# Designing an antibody against a plant SNF2 domain

The surface this antibody Fv covers is made of two helices, a short strand and the loops around them, with charged and hydrophobic side chains close together. It belongs to an SNF2 N-terminal domain-containing protein from green plants.

Target sequence: MGLGKTLQTISLVGYLHEFRGIKGPHMVVAPKSTLKNWMNDIQHFCPILRAVKFLGNPEERKYIREELLVVGKFDVCVTSFEMAIK

Starting antibody: VH: QVQLVQSGAEVKKPGSSVKVSCKASGYSSSNLDINWVRQAPGQGLEWIGQIDAEDGEINYNAKFQGRVTITVDKSTTTAYMELSSLRSEDTAVYFCAGTSTQVTYPGEVYWGQGTTVTVSS VL: DIQMTQSPSSLSASVGDRVTITCKASQDIRKFLAWYQQKPGKAPKFLIYYATFKEWGVPDRFSGSGSGTDFTLTISSLQPEDFATYFCQQHYDDSWTFGQGTKLEIK

Modelled complex:
């Protein structure tokens, strides 16, 4: 099976989640332009992983922190390098 | 919280067109894929199509292909669904439904209040 | 086109009863199935996604199960506010298909 780097990462995180009990939360840091593709690939190839895209203006980031990045409600946070320092 | 507010009820004659609007407001309102669903009186739910919030890609239910146009105005965060060549069986409540692009699960699903469209001679 | 068939089409039950509603897909949709509740004159309310996961704020008495072609929504102890119509919905192939609905009425 030939996999890209995205699929290799998704496979590893899914494996840790399902077979080793390491449920995260995990963070994926990638270029801003690739975040949509990361979300789509997770949904398509490992839908058991609940991913949250952390990207937006200060108000949107506040909402994501308070309502979406809740312990037990997500498995993976997908974000850009700029947003990761938050 | 995100709210979806739809345009008011419409009464139309057969053969005409109707355009329903769905304005999104609140946090993350620009990060919603918008789906259109209708429900005829006493009937179930029927999916019409979706527009992707980020790239504008549209998927239509084949049943409506050629009669429906879905668009979005990003500056006003308003989606539109236009159905042409109306028939009496198009009488229904039309809903917009927003699904968050910020998550891979549908935990952020928001529904408009519905727009009643009546097609009668 | 994927067809979704619900059963029963209607059901009468009393407060406190255990209720089971089933949904059958015309092909394998893995677990890409959702359940909705709809009250008269209202938009549908999202309950269950990915066949088994409850939406935030949905009471513990609601549960979903199944995969492949056969799916079940269970309400373990029916409450007065649960009388509504319930729909399943597939989202396996970039489209949505709903079951015809199950009307749950008070006895």
């Amino acid at each position: 099976m030939g996999l890209g780097k995205t699929l290799q990462t998704i496979s590893l995180v899914g494996y840790l989640h399902e077979f080793r009990g390491i449920k995260g939360p995990h963070m994926v840091v990638a270029p801003k332009s690739t975040l949509k593709n990361w979300m789509n690939d997770i949904q398509h190839f490992c839908p058991i992983l609940r991913a949250v895209k952390f990207l937006g203006n200060p108000e949107e980031r506040k909402y994501i922190r308070e309502e979406l990045l809740v312990v037990g409600k997500f498995d993976v946070c997908v974000t850009s390098f700029e947003m990761a320092i938050k | 919280q995100v709210q979806l507010v739809q345009s008011g009820a419409e009464v139309k004659k057969p053969g005409s067109s109707v355009k329903v609007s769905c304005k999104a407001s609140g946090y993350s309102s620009s990060n919603l894929d918008i789906n259109w669903v209708r429900q005829a009186p006493g009937q179930g739910l029927e999916w019409i199509g979706q527009i992707d919030a980020e790239d504008g890609e549209i998927n239509y239910n084949a049943k409506f292909q050629g009669r429906v146009t879905i668009t979005v105005d990003k500056s006003t965060t308003t989606a539109y669904m236009e159905l042409s060549s109306l028939r009496s069986e198009d009488t229904a409540v039309y809903f917009c439904a927003g699904t968050s692009t910020q998550v891979t699960y549908p935990g952020e699903v928001y529904w408009g209040q519905g727009t009643t469209v009546t097609v009668s001679s | 086109d994927i067809q979704m068939t619900q059963s029963p089409s209607s059901l009468s039950a009393s407060v406190g009863d255990r209720v089971t509603i089933t949904c059958k897909a015309s092909q394998d949709i893995r677990k890409f199935l959702a359940w909705y509740q709809q009250k008269p004159g209202k938009a549908p309310k999202f309950l269950i996604y990915y066949a088994t996961f409850k939406e935030w704020g949905v009471p513990d008495r609601f549960s979903g199960s199944g995969s492949g072609t056969d799916f079940t929504l269970t309400i373990s102890s029916l409450q007065p506010e649960d009388f509504a119509t319930y729909f399943c919905q597939q989202h396996y192939d970039d489209s949505w298909t709903f079951g015809q609905g199950t009307k749950l009425e008070i006895k």

Every structure and outcome here is a computed prediction, untested by experiment. Numbering runs sequentially along each chain, rather than by an antibody scheme. Each design is built from the best so far, called the reference, and compared with it. The first reference is the starting antibody, which has no reliable placement on the target.

1. What does heavy-chain V109→E do in CDR-H3? Result: the design ranks about the same, and the reference stays. Neither the hydrophobic valine nor the acidic glutamate yields a dependable complex, so there are no contacts to interpret.

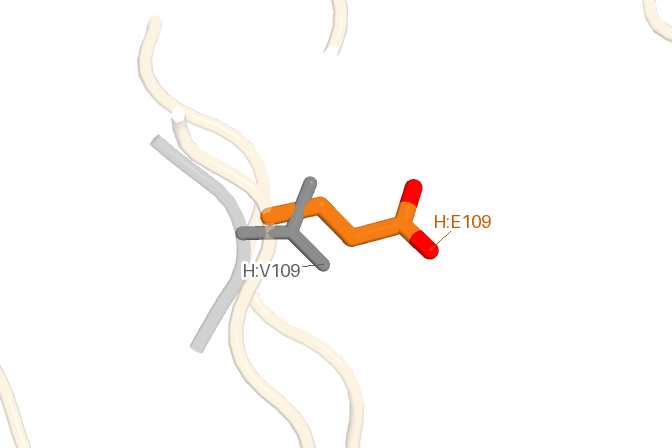
Heavy-chain V109→E, with the old side chain gray and the new one orange; target residues, blue in these close-ups, are too distant to appear. Each close-up shows one of several predicted models, with close polar atoms joined by dashes; the description keeps to bonds found in a majority of the models.

2. What about heavy-chain D52→Q in CDR-H2? Result: it ranks lower and is dropped. The mutation removes a negative charge, but with the antibody's placement still uncertain, contacts cannot explain the loss.

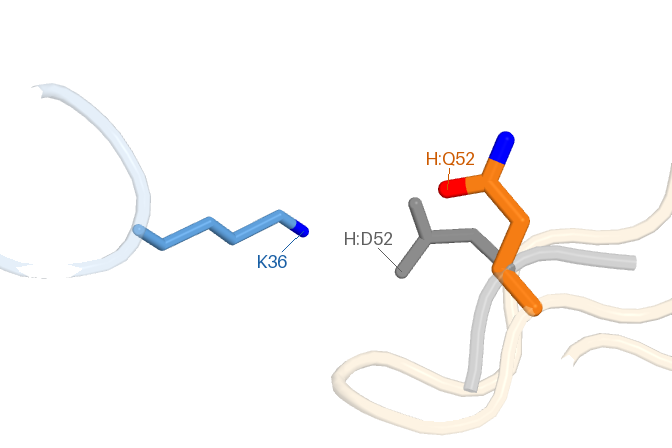
Heavy-chain D52→Q beside target K36.

3. How does heavy-chain D33→Y fare in CDR-H1? Result: predicted affinity is much higher, and this becomes the reference. The antibody now adopts a defined position, although the tyrosine only grazes target K36 and N40. Such light contact suggests an indirect effect, perhaps on loop shape.

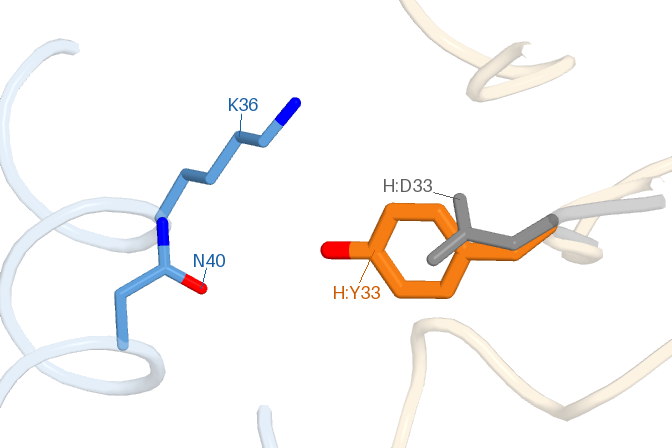
Heavy-chain D33→Y with target K36 and N40.

4. What if heavy-chain D52→M joins light-chain R30→K/Y50→H? Result: the design ranks far lower and is discarded. In the reference, the aspartate forms a salt bridge with target K36, the arginine hydrogen-bonds to the backbone of target H44, and the tyrosine rests on target P47. With all three changed, no reliable complex emerges, and the blame cannot be divided.

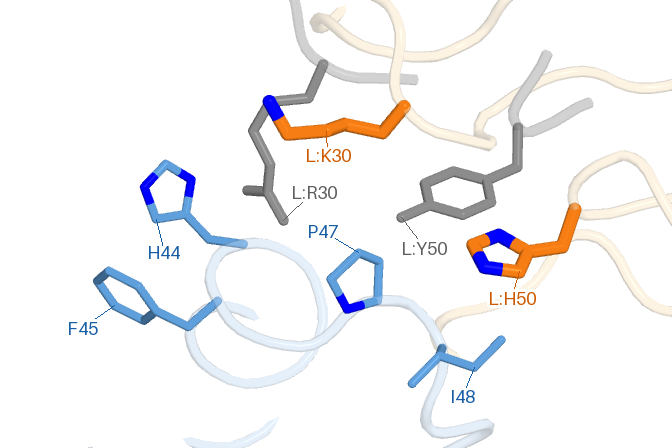
Light-chain R30→K/Y50→H near target H44, F45, P47 and I48.

5. Does heavy-chain Q102→L in CDR-H3 make a difference? Result: predicted affinity is about level, so the reference stands. Leucine keeps the backbone hydrogen bond to target K53 and the contact with target L68, and adds target I64. Meanwhile heavy-chain N31 loses its hydrogen bond to target E60, possibly offsetting the extra packing.

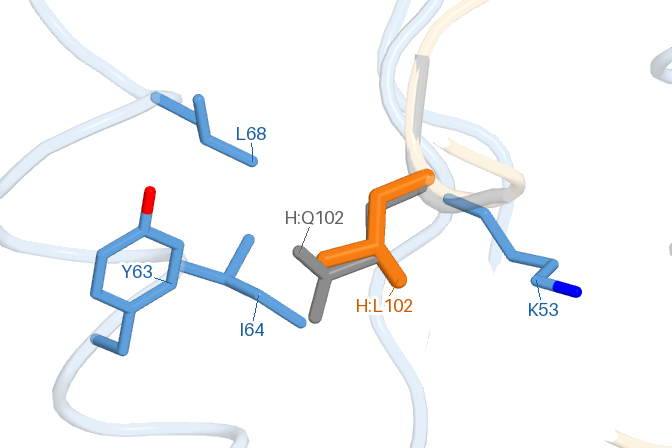
Heavy-chain Q102→L among target K53, Y63, I64 and L68.

6. What comes of heavy-chain S28→T/D55→S with light-chain F32→L? Result: this is a far poorer predicted binder and is not kept. The original residues respectively touch target Y63, pair with target K36 and lie against target P47. Afterward the placement is uncertain. Losing a salt bridge or an aromatic ring could matter, but neither is tested alone.

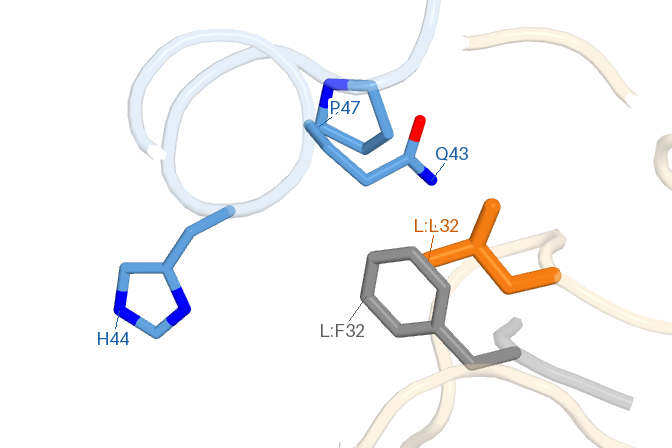
Light-chain F32→L near target Q43, H44 and P47.

7. How does heavy-chain Y27→I/N31→F/Q102→L compare? Result: it is predicted to bind more tightly, and all three mutations carry forward. The isoleucine keeps contact with target Y63 and adds target E59. The phenylalanine trades a hydrogen bond to target E60 for packing against target L55 and E60. The leucine again reaches target I64, and heavy-chain T104 picks up target I42. Since the leucine alone is neutral, the CDR-H1 pair probably contributes.

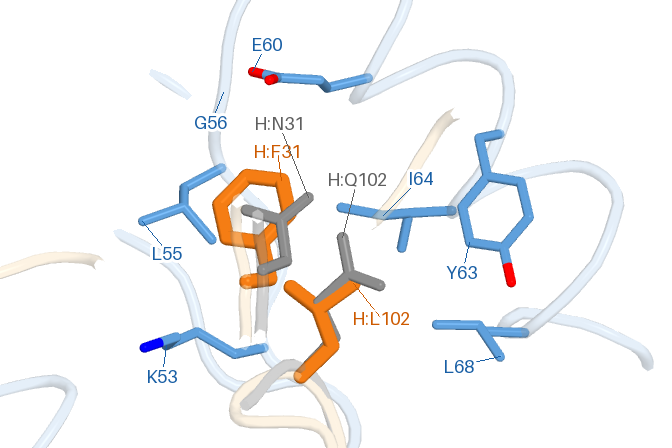
Heavy-chain N31→F/Q102→L with target residues including L55, E60, I64 and L68.

8. And heavy-chain Y33→N/L102→S plus light-chain F32→W? Result: the combination is expected to hurt badly and is set aside. It removes the tyrosine from design 3, replaces the leucine lying against target I64 and L68, and enlarges the ring next to target H44 and P47. Any of these could explain why the complex is no longer well defined.

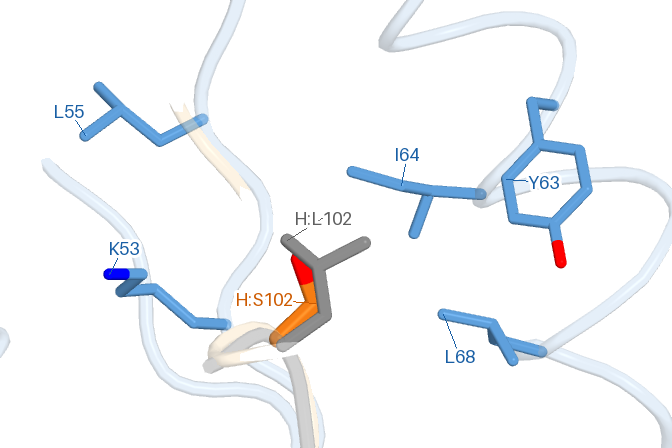
Heavy-chain L102→S with target K53, L55, Y63, I64 and L68.

9. What happens with heavy-chain F31→H? Result: predicted affinity is much lower, so phenylalanine stays. Histidine hydrogen-bonds to target E60 but lets go of target L55. Heavy-chain I27 and S28 also lose their packing on the helix, despite new contacts from heavy-chain S28 to target E60 and heavy-chain L102 to target Y63. Hydrophobic packing seems worth more here than added hydrogen bonds.

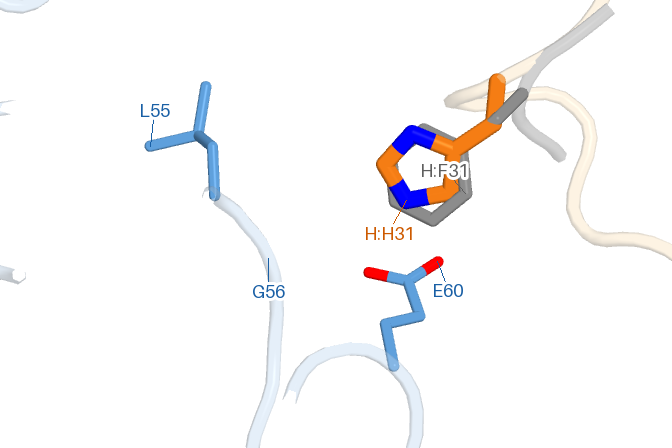
Heavy-chain F31→H beside target L55, G56 and E60.

10. Does light-chain K54→R in CDR-L2 matter? Result: the ranking is essentially unchanged, and lysine is retained. Both side chains are positive, and neither makes lasting contact with the target.

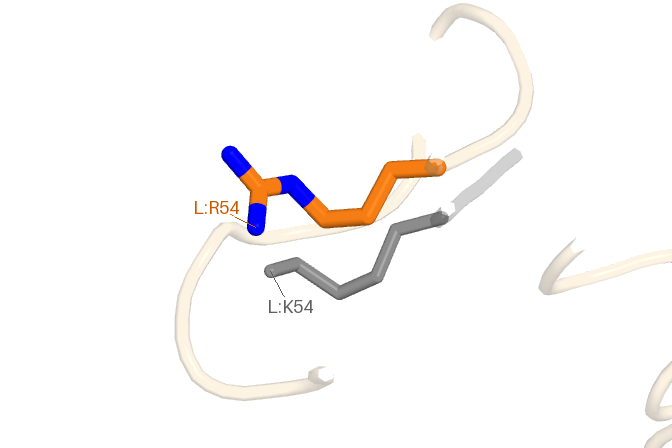
Light-chain K54→R, with no target residue near enough to show.

11. Where does heavy-chain E57→S/T104→N/Y105→I land? Result: it is predicted to bind more weakly and is dropped. Serine gives up a salt bridge to target K36. Asparagine holds target M39 and A51 but loses threonine's contacts with target I42, Q43 and L49. Isoleucine, like tyrosine, rests on target R50. The first two mutations look the likelier causes, though neither is isolated.

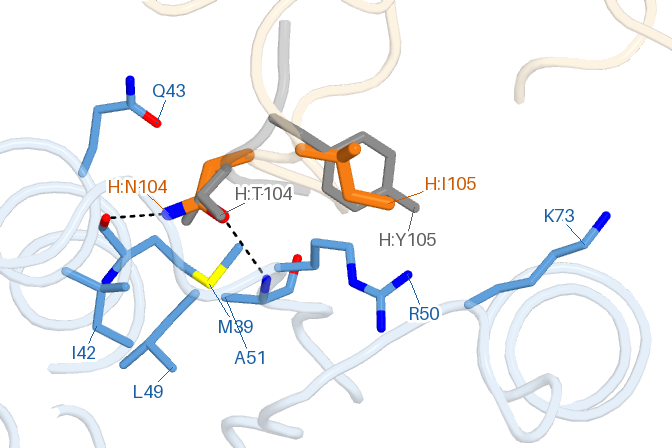
Heavy-chain T104→N/Y105→I with target residues including M39, I42, Q43, R50 and A51.

12. What is the effect of heavy-chain E54→F? Result: the design is a much poorer predicted binder, so glutamate stays. A salt bridge to target K53 gives way to packing on target L55. Heavy-chain F31 loses that same leucine, and heavy-chain I27 and S28 each lose a helix contact. The new ring may be displacing CDR-H1 as well as costing a charge pair.

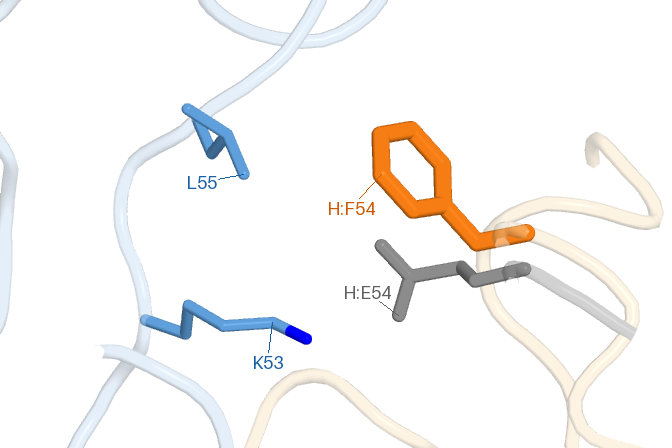
Heavy-chain E54→F beside target K53 and L55.

13. How about heavy-chain I27→Y/L102→I with light-chain F32→Y? Result: it ranks far lower, leaving the reference in place. The original side chains cover target E59 and Y63, I64 and L68, and H44 and P47, respectively. The new design cannot be placed reliably. Altered shapes may spoil the fit, but no single cause stands out.

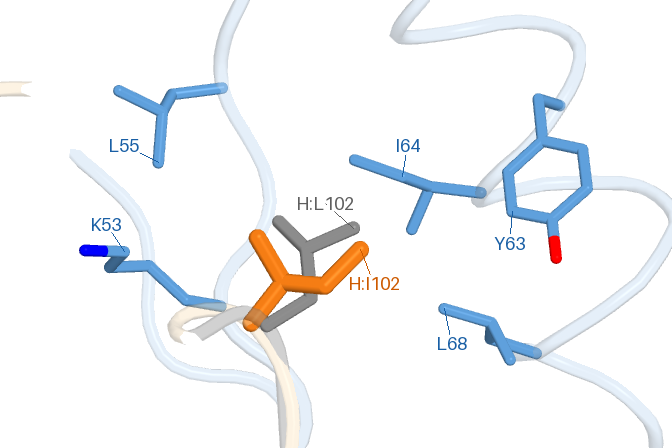
Heavy-chain L102→I among target K53, L55, Y63, I64 and L68.

14. What follows from heavy-chain S30→D/T101→I and light-chain F53→V? Result: predicted affinity is lower, and none is kept. Serine's hydrogen bond to target E60 is replaced by two neighbouring negative charges, a plausible source of the loss. Heavy-chain position 101 still only brushes target M39 and K53, while the light chain loses contact with target H44 and a faint touch on target I48.

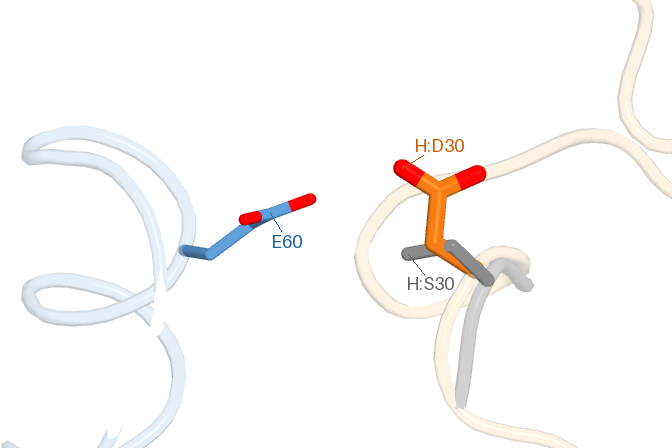
Heavy-chain S30→D next to target E60.

15. What does heavy-chain L102→Y bring? Result: the design is predicted to bind much more weakly, so leucine remains. Tyrosine preserves the contacts with target K53, I64 and L68 and adds target Y63, but heavy-chain F31 comes off target L55. The larger ring may crowd the neighbouring loop.

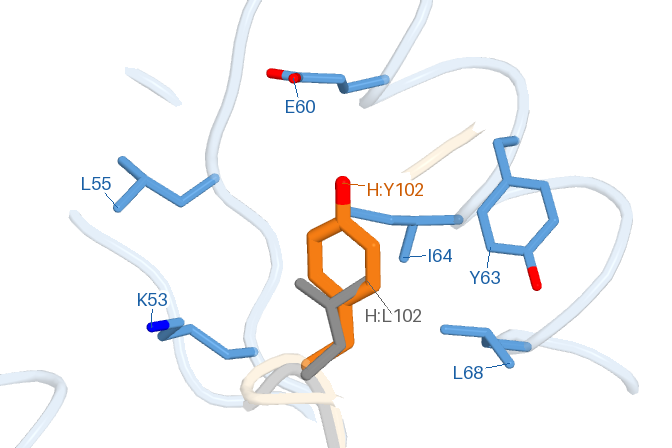
Heavy-chain L102→Y with target K53, L55, E60, Y63, I64 and L68.

16. How does heavy-chain S28→I turn out? Result: it is expected to help, and the design becomes the reference. Both residues lie against target Y63, and light-chain F32 loses contact with target H44, so the contacts alone do not explain the gain. Isoleucine may offer the tyrosine ring more nonpolar surface.

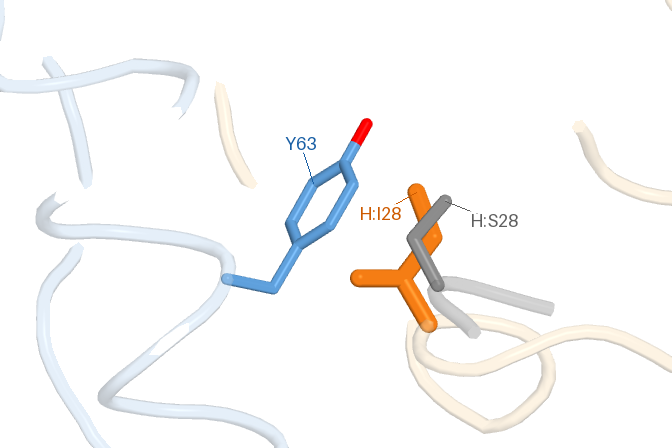
Heavy-chain S28→I beside target Y63.

17. What of heavy-chain T101→A/L102→K/Y105→K? Result: it ranks far lower and is discarded. The threonine only skims the target, but the leucine sits against target I64 and L68 and the tyrosine against target R50. No dependable complex survives the changes. Lysines plausibly suit neither a hydrophobic patch nor a positive arginine.

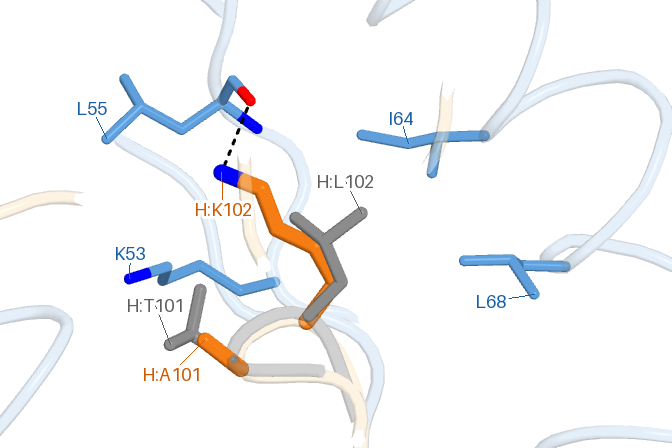
Heavy-chain T101→A/L102→K near target K53, L55, I64 and L68.

18. What does heavy-chain T101→W do? Result: predicted affinity is much lower, and threonine stays. Glancing contact with target M39 and K53 becomes packing on target K53 and L55. However, heavy-chain E54 loses its salt bridge to target K53, and heavy-chain S30 its hydrogen bond to target E60. The bulky ring probably disturbs both.

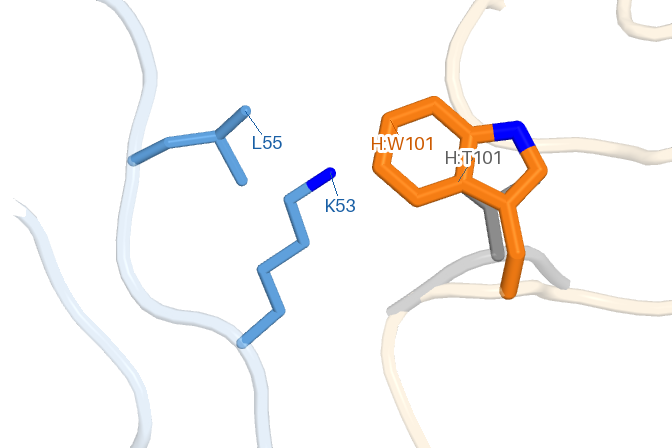
Heavy-chain T101→W beside target K53 and L55.

The best overall is design 16, carrying heavy-chain Y27→I/S28→I/N31→F/D33→Y/Q102→L. It ranks far higher than the start, and its interface is predicted with moderate confidence.

Final antibody: VH: QVQLVQSGAEVKKPGSSVKVSCKASGIISSFLYINWVRQAPGQGLEWIGQIDAEDGEINYNAKFQGRVTITVDKSTTTAYMELSSLRSEDTAVYFCAGTSTLVTYPGEVYWGQGTTVTVSS VL: DIQMTQSPSSLSASVGDRVTITCKASQDIRKFLAWYQQKPGKAPKFLIYYATFKEWGVPDRFSGSGSGTDFTLTISSLQPEDFATYFCQQHYDDSWTFGQGTKLEIK

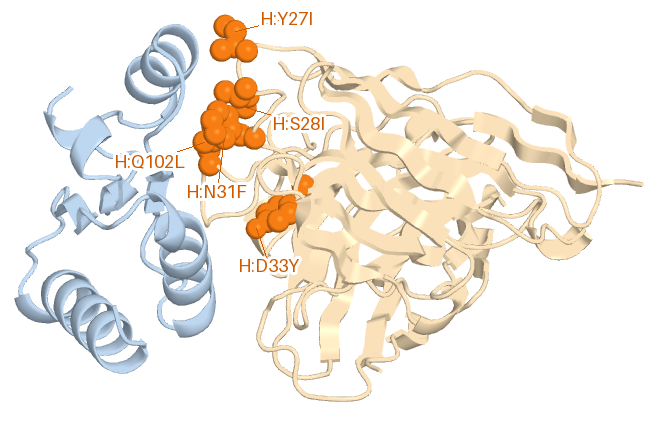
The final complex, with the target pale blue, the antibody pale orange and side chains that differ from the start as orange spheres.

Against this target, the predictions favor a largely hydrophobic CDR-H1: heavy-chain I27, I28 and F31 cover target L55, E59, E60 and Y63, while heavy-chain S30 hydrogen-bonds to target E60. They also favor heavy-chain Y33, despite its scant contact. CDR-H2 does best acidic, with heavy-chain D52, D55 and E57 around target K36 and heavy-chain E54 paired with target K53.

In CDR-H3, heavy-chain L102 and T104 make backbone hydrogen bonds to the target strand, the threonine also fitting against target M39, I42 and Q43. Glutamine serves about as well as the leucine where they are directly compared. Heavy-chain V103 and Y105 rest on target L68 and R50, and light-chain R30 and Y50 hold target H44 and P47.

The predictions disfavor removing the CDR-H2 acids, histidine at heavy-chain 31, large rings at heavy-chain 54, 101 or 102, and probably an acid at heavy-chain 30 or lysines in CDR-H3. Each of those rings gains a contact while its neighbours lose theirs, so a new side chain should leave the surrounding interface intact.